# Fitting a helical minibinder to a peptidyl-prolyl cis-trans isomerase

The binding site on this peptidyl-prolyl cis-trans isomerase posed a problem of mixed chemistry. Nonpolar side chains, which favor being covered, lay beside arginine and histidine, whose polar groups need hydrogen-bond partners if they are cut off from water. A helical binder of 63 residues had to accommodate both. Everything said here about structures and binding outcomes was computed rather than measured.

Target sequence: MTKAIINTDSSTIELELFDNDAPGTVANFVKLAESGFYDGLTFHRVIDGFMAQGGCPNTREGATGMPGTGGPGYTIPCEINNRKHMAGTLSMAHAGKNTGGSQFFICHGPQPHLDGVHTVFGQASDIDKVLEIKGGTLINKVTIQK

Starting binder sequence: SLSMAERLYLKLLKKFREASPEEFKVFYYKEFARVSMQATAEEYKEAKKVYDEFMRRLAAAMQ

Predicted starting complex, target first:
């Protein structure tokens, strides 16, 4: 069981990662997390009743690009599966099919319009920790536990 | 110029008139997925109202 711990200034989010449902997406997230890619980034786009989104390198202090427009320098294919977007669902952000890179979002509640469009690759254990995340919340560290 | 929500409304209205309920359901989920992932918080709030309205119209049409 692969787990991720996102330590932030607002809360600590514990995630189960769905290695079997989205193996490439999970592997990419784990690689980025273990390399420190997410450390110092923010949840730059948080919309109450919808989701909290982060993982854009343009949110790092000193970056010159617009928040939300950045990625890790490559894209990964979508791994659409039968998981639904519910409260605490971890899913991959993108700008169209097969354009995901580093950005992810965690849902505040059911978002059925995203089912079959975004790769679900994990689940938060405690939705209240996700709801404490506000726009601009700093990601201090993402830790992987196997 | 039209807001994101006004453009969504007109697009969904046109499709709702042209398509079967099943075809519309696929279309409006896809359109809202795209809009919701691009919207600001203010744009999302207004687009969600449009989405919810067409959810009600679709439910009525499928009875």
């Amino acid at each position: 069981m692969t787990k991720a711990i996102i330590n932030t200034d607002s809360s600590t989010i514990e995630l189960e990662l769905f290695d079997n449902d989205a193996p490439g997406t999970v592997a990419n997230f784990v690689k980025l997390a273990e390399s420190g890619f997410y450390d110092g980034l923010t949840f730059h786009r948080v919309i109450d009743g919808f989701m909290a989104q982060g993982g854009c390198p343009n949110t790092r202090e000193g970056a010159t690009g617009m928040p939300g427009t950045g990625g890790p320098g490559y894209t990964i294919p979508c791994e659409i599966n039968n998981r639904k977007h519910m409260a605490g669902t971890l899913s991959m952000a993108h700008a169209g099919k097969n354009t995901g890179g580093s950005q992810f979002f965690i849902c505040h509640g059911p978002q059925p319009h995203l089912d079959g469009v975004h790769t679900v690759f994990g689940q938060a254990s405690d939705i209240d920790k996700v709801l404490e995340i506000k726009g601009g919340t700093l990601i201090n560290k993402v830790t992987i536990q196997k | 110029s039209l807001s994101m929500a006004e453009r969504l409304y007109l697009k969904l209205l046109k499709k709702f008139r042209e398509a079967s309920p099943e075809e519309f359901k696929v279309f409006y989920y896809k359109e809202f997925a795209r809009v919701s992932m691009q919207a600001t918080a203010e744009e999302y709030k207004e687009a969600k109202k449009v989405y919810d309205e067409f959810m009600r119209r679709l439910a009525a049409a499928m009875q």

In the starting model, the binder's second helix placed Y29, F32 and A33 against target H113, with A33 also touching target V117. Binder S36 hydrogen-bonded to H113 and lay against target F50, while binder M37 nestled among target F50, F105, L114 and H118. The backbones of binder S36, M37 and A39 formed hydrogen bonds with target R45. From the binder's third helix, A41 met target I47, Y44 met I47 and F50, and Y51 met H113.

Each trial made a single mutation in the best design so far, which was replaced only when the variant was predicted to be better.

## Trial 1: A to G at position 33

Changing A to G at position 33 was predicted to impair binding. The methyl group of binder A33 had rested against target H113 and V117, whereas G33 only grazed H113 and L114. Glycine probably left a small gap at the interface, and its flexibility may also have destabilized the second helix. Alanine was retained.

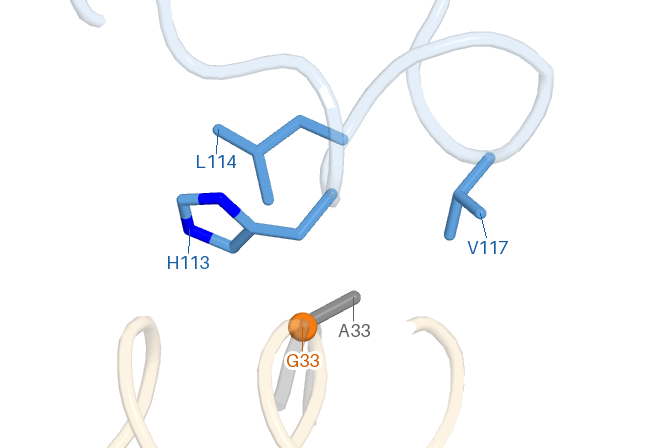
A to G at binder position 33, with the old side chain in gray, the new residue in orange and target H113, L114 and V117 in blue. Here and below, any dashes link polar atoms that lie close in one sampled model; only those that persist from model to model count as bonds in the text.

## Trial 2: K to Y at position 45

With K changed to Y at position 45, the modelled interface improved. Binder K45, in the third helix, had made no lasting contact with the target. Y45 lay against target I47 and formed a hydrogen bond with the backbone of target D48. Tyrosine seemed well suited to this spot because its ring can cover a nonpolar side chain while its hydroxyl reaches a polar partner. This variant became the best design so far.

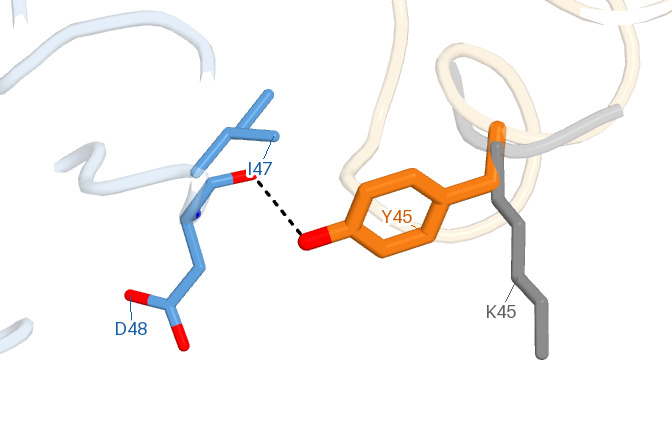
K to Y at binder position 45, beside target I47 and D48.

## Trial 3: P to L at position 21

The mutation of P to L at position 21 was predicted to be neutral. Neither residue made steady contact with the target from this part of the binder's second helix. Proline and leucine differ considerably in backbone freedom, but that apparently mattered little away from the interface. Proline stayed.

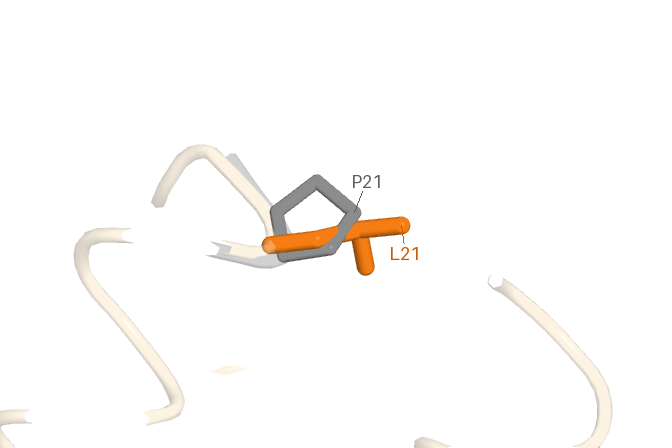
P to L at binder position 21, with no target residue near enough to be drawn.

## Trial 4: A to I at position 41

Changing A to I at position 41 left predicted binding essentially unchanged. Binder A41 touched target I47 from the third helix, and I41 did the same. There was evidently room for a larger, branched side chain, but the added nonpolar surface found no new partner. The mutation was not adopted.

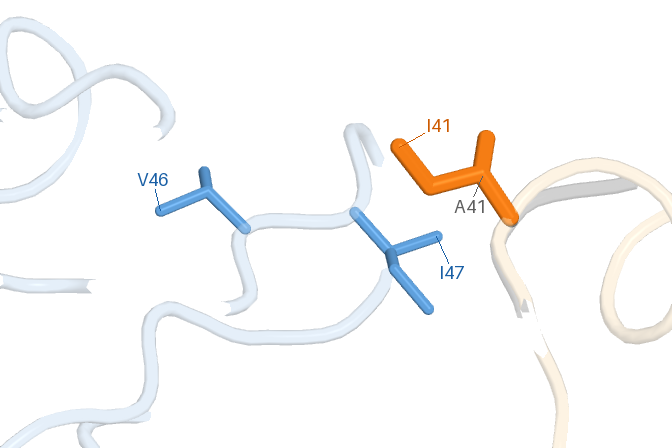
A to I at binder position 41, near target V46 and I47.

## Trial 5: A to M at position 33

The modelled interface deteriorated sharply when A was changed to M at position 33. Binder M33 kept alanine's contacts with target H113 and V117 and also reached L114, so the contacts alone did not explain the result. A plausible inference was that the long side chain crowded a place where the helix approached the target closely. With glycine also unfavorable, the space appeared to suit a methyl group, and A33 remained.

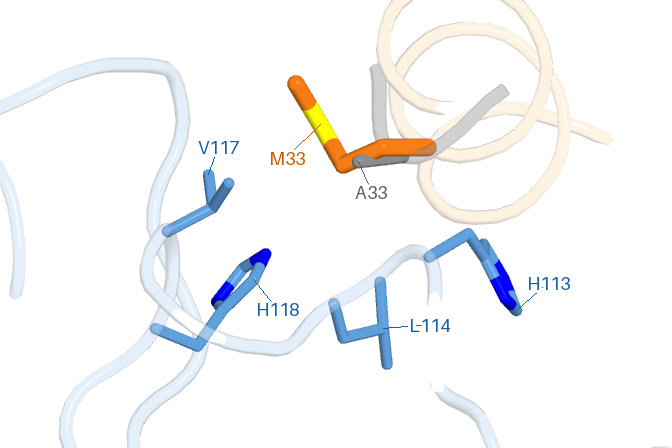
A to M at binder position 33, among target H113, L114, V117 and H118.

## Trial 6: Y to R at position 44

Changing Y to R at position 44 was predicted to be strongly deleterious. Binder Y44 had covered target I47 and F50, but the variant could not be placed on the target with confidence, so its contacts were unknown. Arginine probably made a poor substitute for an aromatic ring on this nonpolar patch, and its positive charge may have been unwelcome near target R45. The variant was discarded.

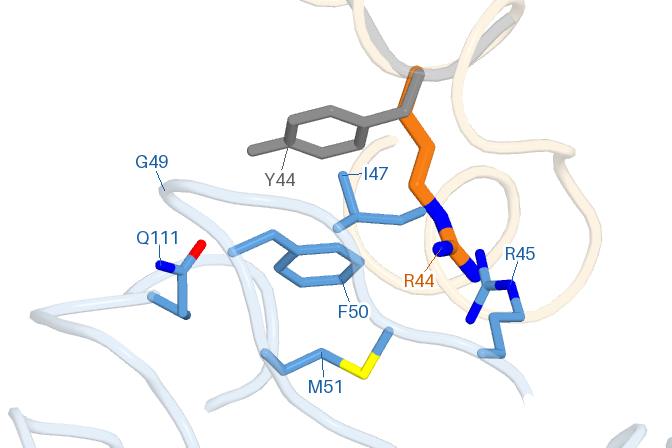
Y to R at binder position 44, superimposed on the earlier design's pose, with target R45, I47, G49, F50, M51 and Q111.

## Trial 7: F to A at position 32

The variant with F changed to A at position 32 was expected to be a weaker binder. Both residues touched target H113 from the second helix. A methyl group, however, offers a histidine ring far less surface than a phenyl ring does, which probably accounted for the difference. F32 was kept.

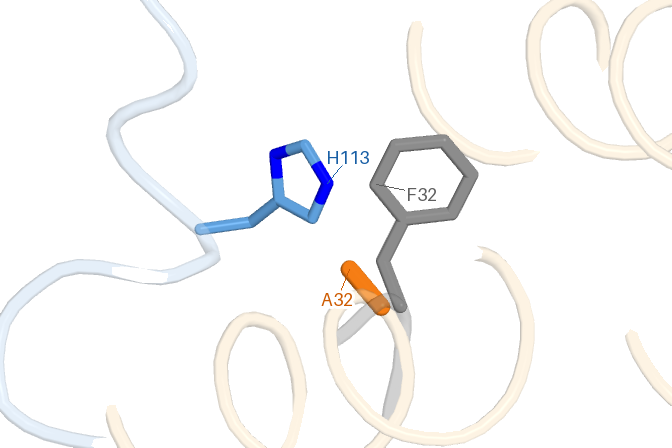
F to A at binder position 32, next to target H113.

## Trial 8: Y to N at position 29

Changing Y to N at position 29 was predicted to improve binding. Like the tyrosine, binder N29 lay against target H113. Farther along the second helix, binder M37 lost contact with target L114 but regained the backbone hydrogen bond to target R45 seen in the starting model.

The smaller side chain may have let the helix settle slightly differently, although the contacts did not establish a cause. N29 was carried forward with Y45 in the new best design so far.

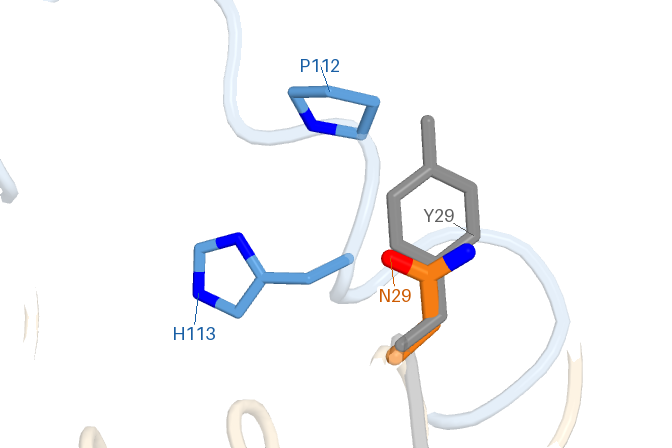
Y to N at binder position 29, beside target P112 and H113.

## Trial 9: F to M at position 32

The mutation of F to M at position 32 was predicted to be deleterious. Binder M32 still touched target H113, and it restored much of the nonpolar bulk that alanine had lacked. Its shortfall suggested that shape also mattered, since a flexible chain cannot offer histidine the flat, rigid face of an aromatic ring. Phenylalanine remained in place.

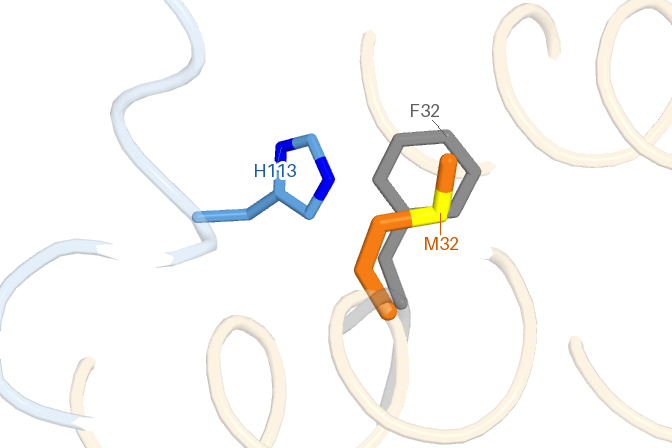
F to M at binder position 32, against target H113.

## Trial 10: A to G at position 33

Changing A to G at position 33, now in the design carrying both N29 and Y45, again made the modelled interface deteriorate. As before, alanine's packing against target H113 and V117 gave way to glancing contact with H113 and L114. The preference for the methyl group thus persisted with the new residues present, and A33 was retained.

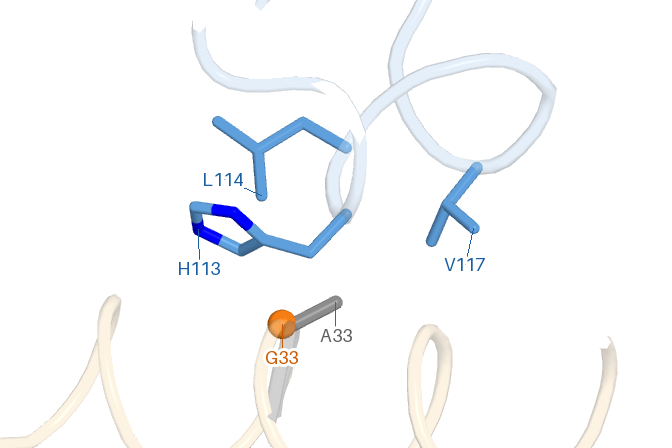
A to G at binder position 33, shown with target H113, L114 and V117.

## Trial 11: S to Q at position 36

With S changed to Q at position 36, the design was expected to be a much weaker binder. Binder Q36 preserved the backbone hydrogen bond to target R45 and the contact with target F50, but lost serine's hydrogen bond to target H113. The neighboring binder residue, M37, also left target F50, F105 and H118 and moved against H94 and A95.

Glutamine can form hydrogen bonds, but it was probably too long to make this one. Accommodating it seemed to dislodge the adjacent methionine as well. The mutation was rejected.

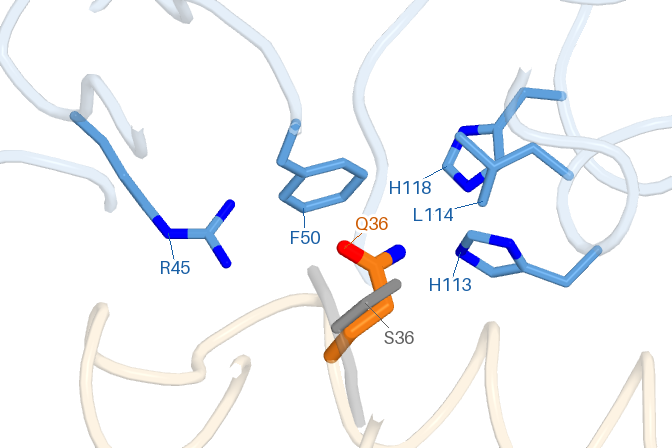
S to Q at binder position 36, surrounded by target R45, F50, H113, L114 and H118.

## Trial 12: A to F at position 33

Changing A to F at position 33 was predicted to impair binding severely. Binder A33 had fitted against target H113 and V117, whereas the variant yielded no reliable bound arrangement. Taken with the methionine result, this suggested that a bulky side chain here prevented the second helix from seating properly. Alanine stayed.

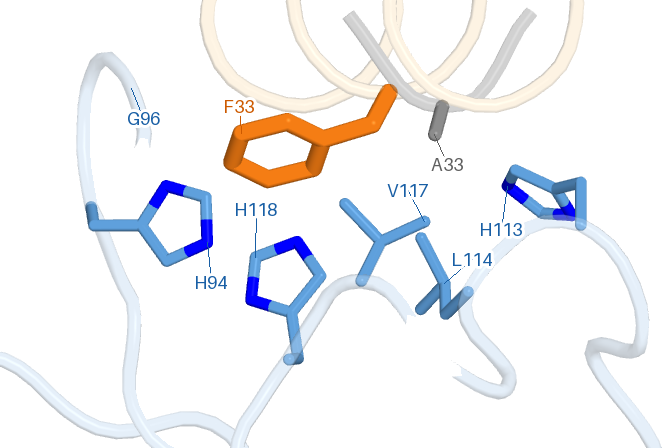
A to F at binder position 33, with target H94, G96, H113, L114, V117 and H118.

## Trial 13: T to I at position 40

The mutation of T to I at position 40 was predicted to be highly deleterious. Binder T40, in the loop between the second and third helices, had only brushed target I47, and the variant's position on the target was uncertain. So slight a contact did not explain the loss. Threonine just before a helix often caps it by hydrogen-bonding to exposed backbone amides, which isoleucine's side chain cannot do, so the mutation may have disturbed the binder's own shape. T40 was kept.

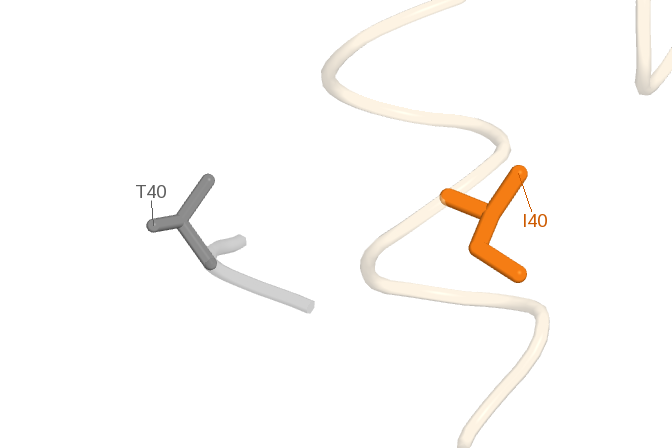
T to I at binder position 40, superimposed on the earlier design's pose, with no target residue close enough to appear.

## Trial 14: Y to F at position 44

Changing Y to F at position 44 made no appreciable difference to the modelled interface. Binder F44 covered target I47 and F50 as tyrosine had, although binder M37 lost its own contact with F50. The hydroxyl therefore appeared dispensable, with the ring supplying the useful packing. With no predicted gain, Y44 remained.

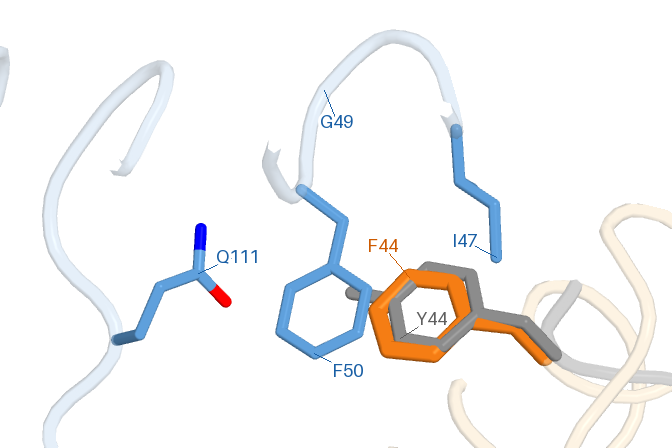
Y to F at binder position 44, near target I47, G49, F50 and Q111.

## Trial 15: M to L at position 37

The modelled interface deteriorated when M was changed to L at position 37. In the best design so far, binder M37 reached into a pocket lined by target F50, A93, F105 and H118. L37 kept the backbone hydrogen bond to target R45 but lay against target H94 and A95 instead, and binder S36 lost its hydrogen bond to target H113.

Leucine is similarly hydrophobic, but shorter and branched, and it probably could not follow methionine's path into the pocket. As in trial 11, a change at one of positions 36 and 37 disturbed the other. Methionine was retained.

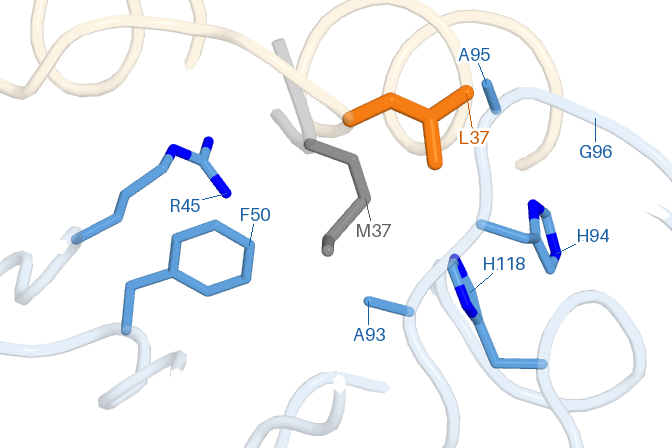
M to L at binder position 37, with target R45, F50, A93, H94, A95, G96 and H118.

## Trial 16: F to R at position 32

Changing F to R at position 32 was predicted to impair binding. Binder R32 still touched target H113, but binder A33 and Y51 lost their packing against that histidine, and S36 lost its hydrogen bond to it. Together with the alanine and methionine results, this suggested that the phenyl ring fitted H113 particularly well and may have helped to position the surrounding residues. The variant was set aside.

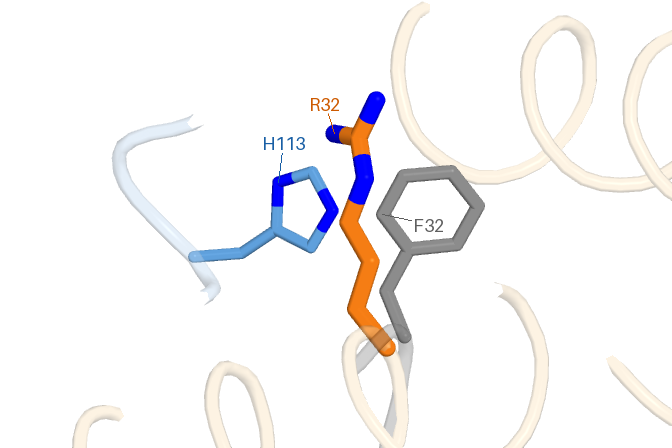
F to R at binder position 32, facing target H113.

## Trial 17: V to T at position 26

The mutation of V to T at position 26 was predicted to be neutral. Neither side chain engaged the target consistently from this position in the binder's second helix. Threonine has nearly the same shape as valine, and its hydroxyl gained no target partner. Valine stayed.

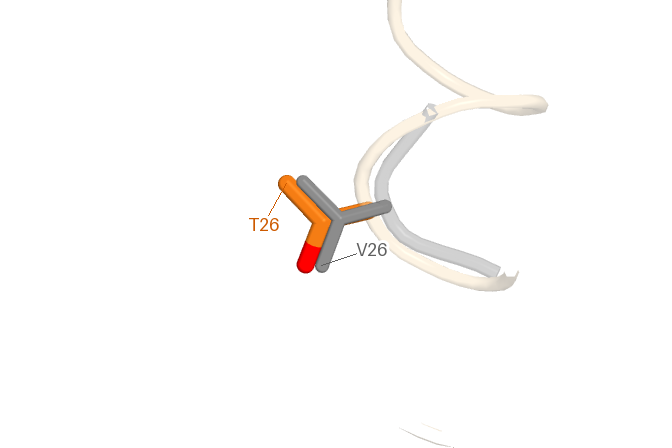
V to T at binder position 26, with no target residue within drawing range.

## Trial 18: Y to W at position 44

With Y changed to W at position 44, the design was expected to bind about as well as before. Binder W44 covered target I47 and F50, although binder M37 lost its backbone hydrogen bond to target R45. The similar results for Y, F and W, set against the large predicted loss with R, suggested that this patch accepted aromatic rings of different sizes. Tyrosine was kept.

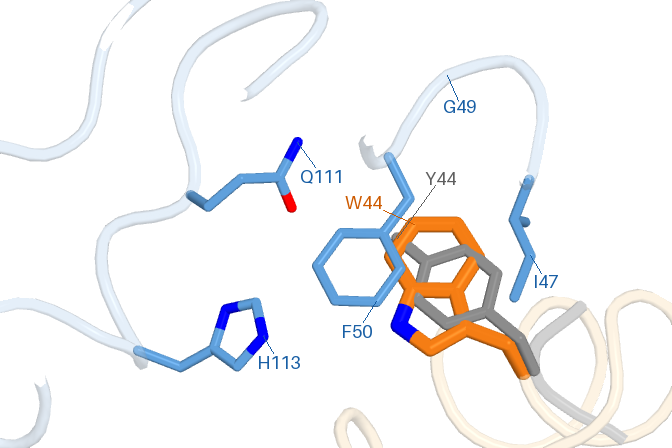
Y to W at binder position 44, beside target I47, G49, F50, Q111 and H113.

## The resulting design

The best design overall was the one from trial 8, which combined K to Y at position 45 with Y to N at position 29. Its interface was modelled with confidence, and it was expected to be a much stronger binder than the starting design.

Final binder sequence: SLSMAERLYLKLLKKFREASPEEFKVFYNKEFARVSMQATAEEYYEAKKVYDEFMRRLAAAMQ

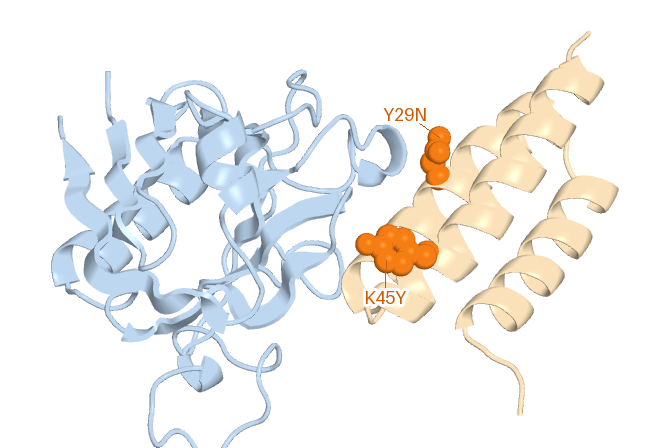
The whole final complex, with the target in pale blue, the binder in pale orange and the changed side chains, N29 and Y45, as orange spheres.

## What the target wanted from a binder

Around target H113, the predictions favored a closely fitted helix. Phenylalanine was preferred at binder position 32, alanine at 33 and a short hydrogen-bonding serine at 36, while asparagine did better than tyrosine at 29. Slender, unbranched methionine at binder position 37 suited the pocket formed by target F50, A93, F105 and H118. The binder backbone at 36, 37 and 39 supplied partners for target R45, and binder Y51 also touched H113, although it was never varied.

On the patch formed by target I47 and F50, the predictions favored an aromatic ring at binder position 44, with Y, F and W about equal. Tyrosine at binder position 45 extended the interface by covering I47 and hydrogen-bonding to the backbone of target D48. Threonine was preferred at binder position 40, possibly to support the binder's own structure, while the mutations tried at 21, 26 and 41 mattered little.

The changes to avoid, according to the models, were above all added bulk at binder positions 33 and 36, isoleucine at 40 and arginine at 44. Glycine at 33, leucine at 37 and loss of the ring at 32 were also predicted to weaken binding.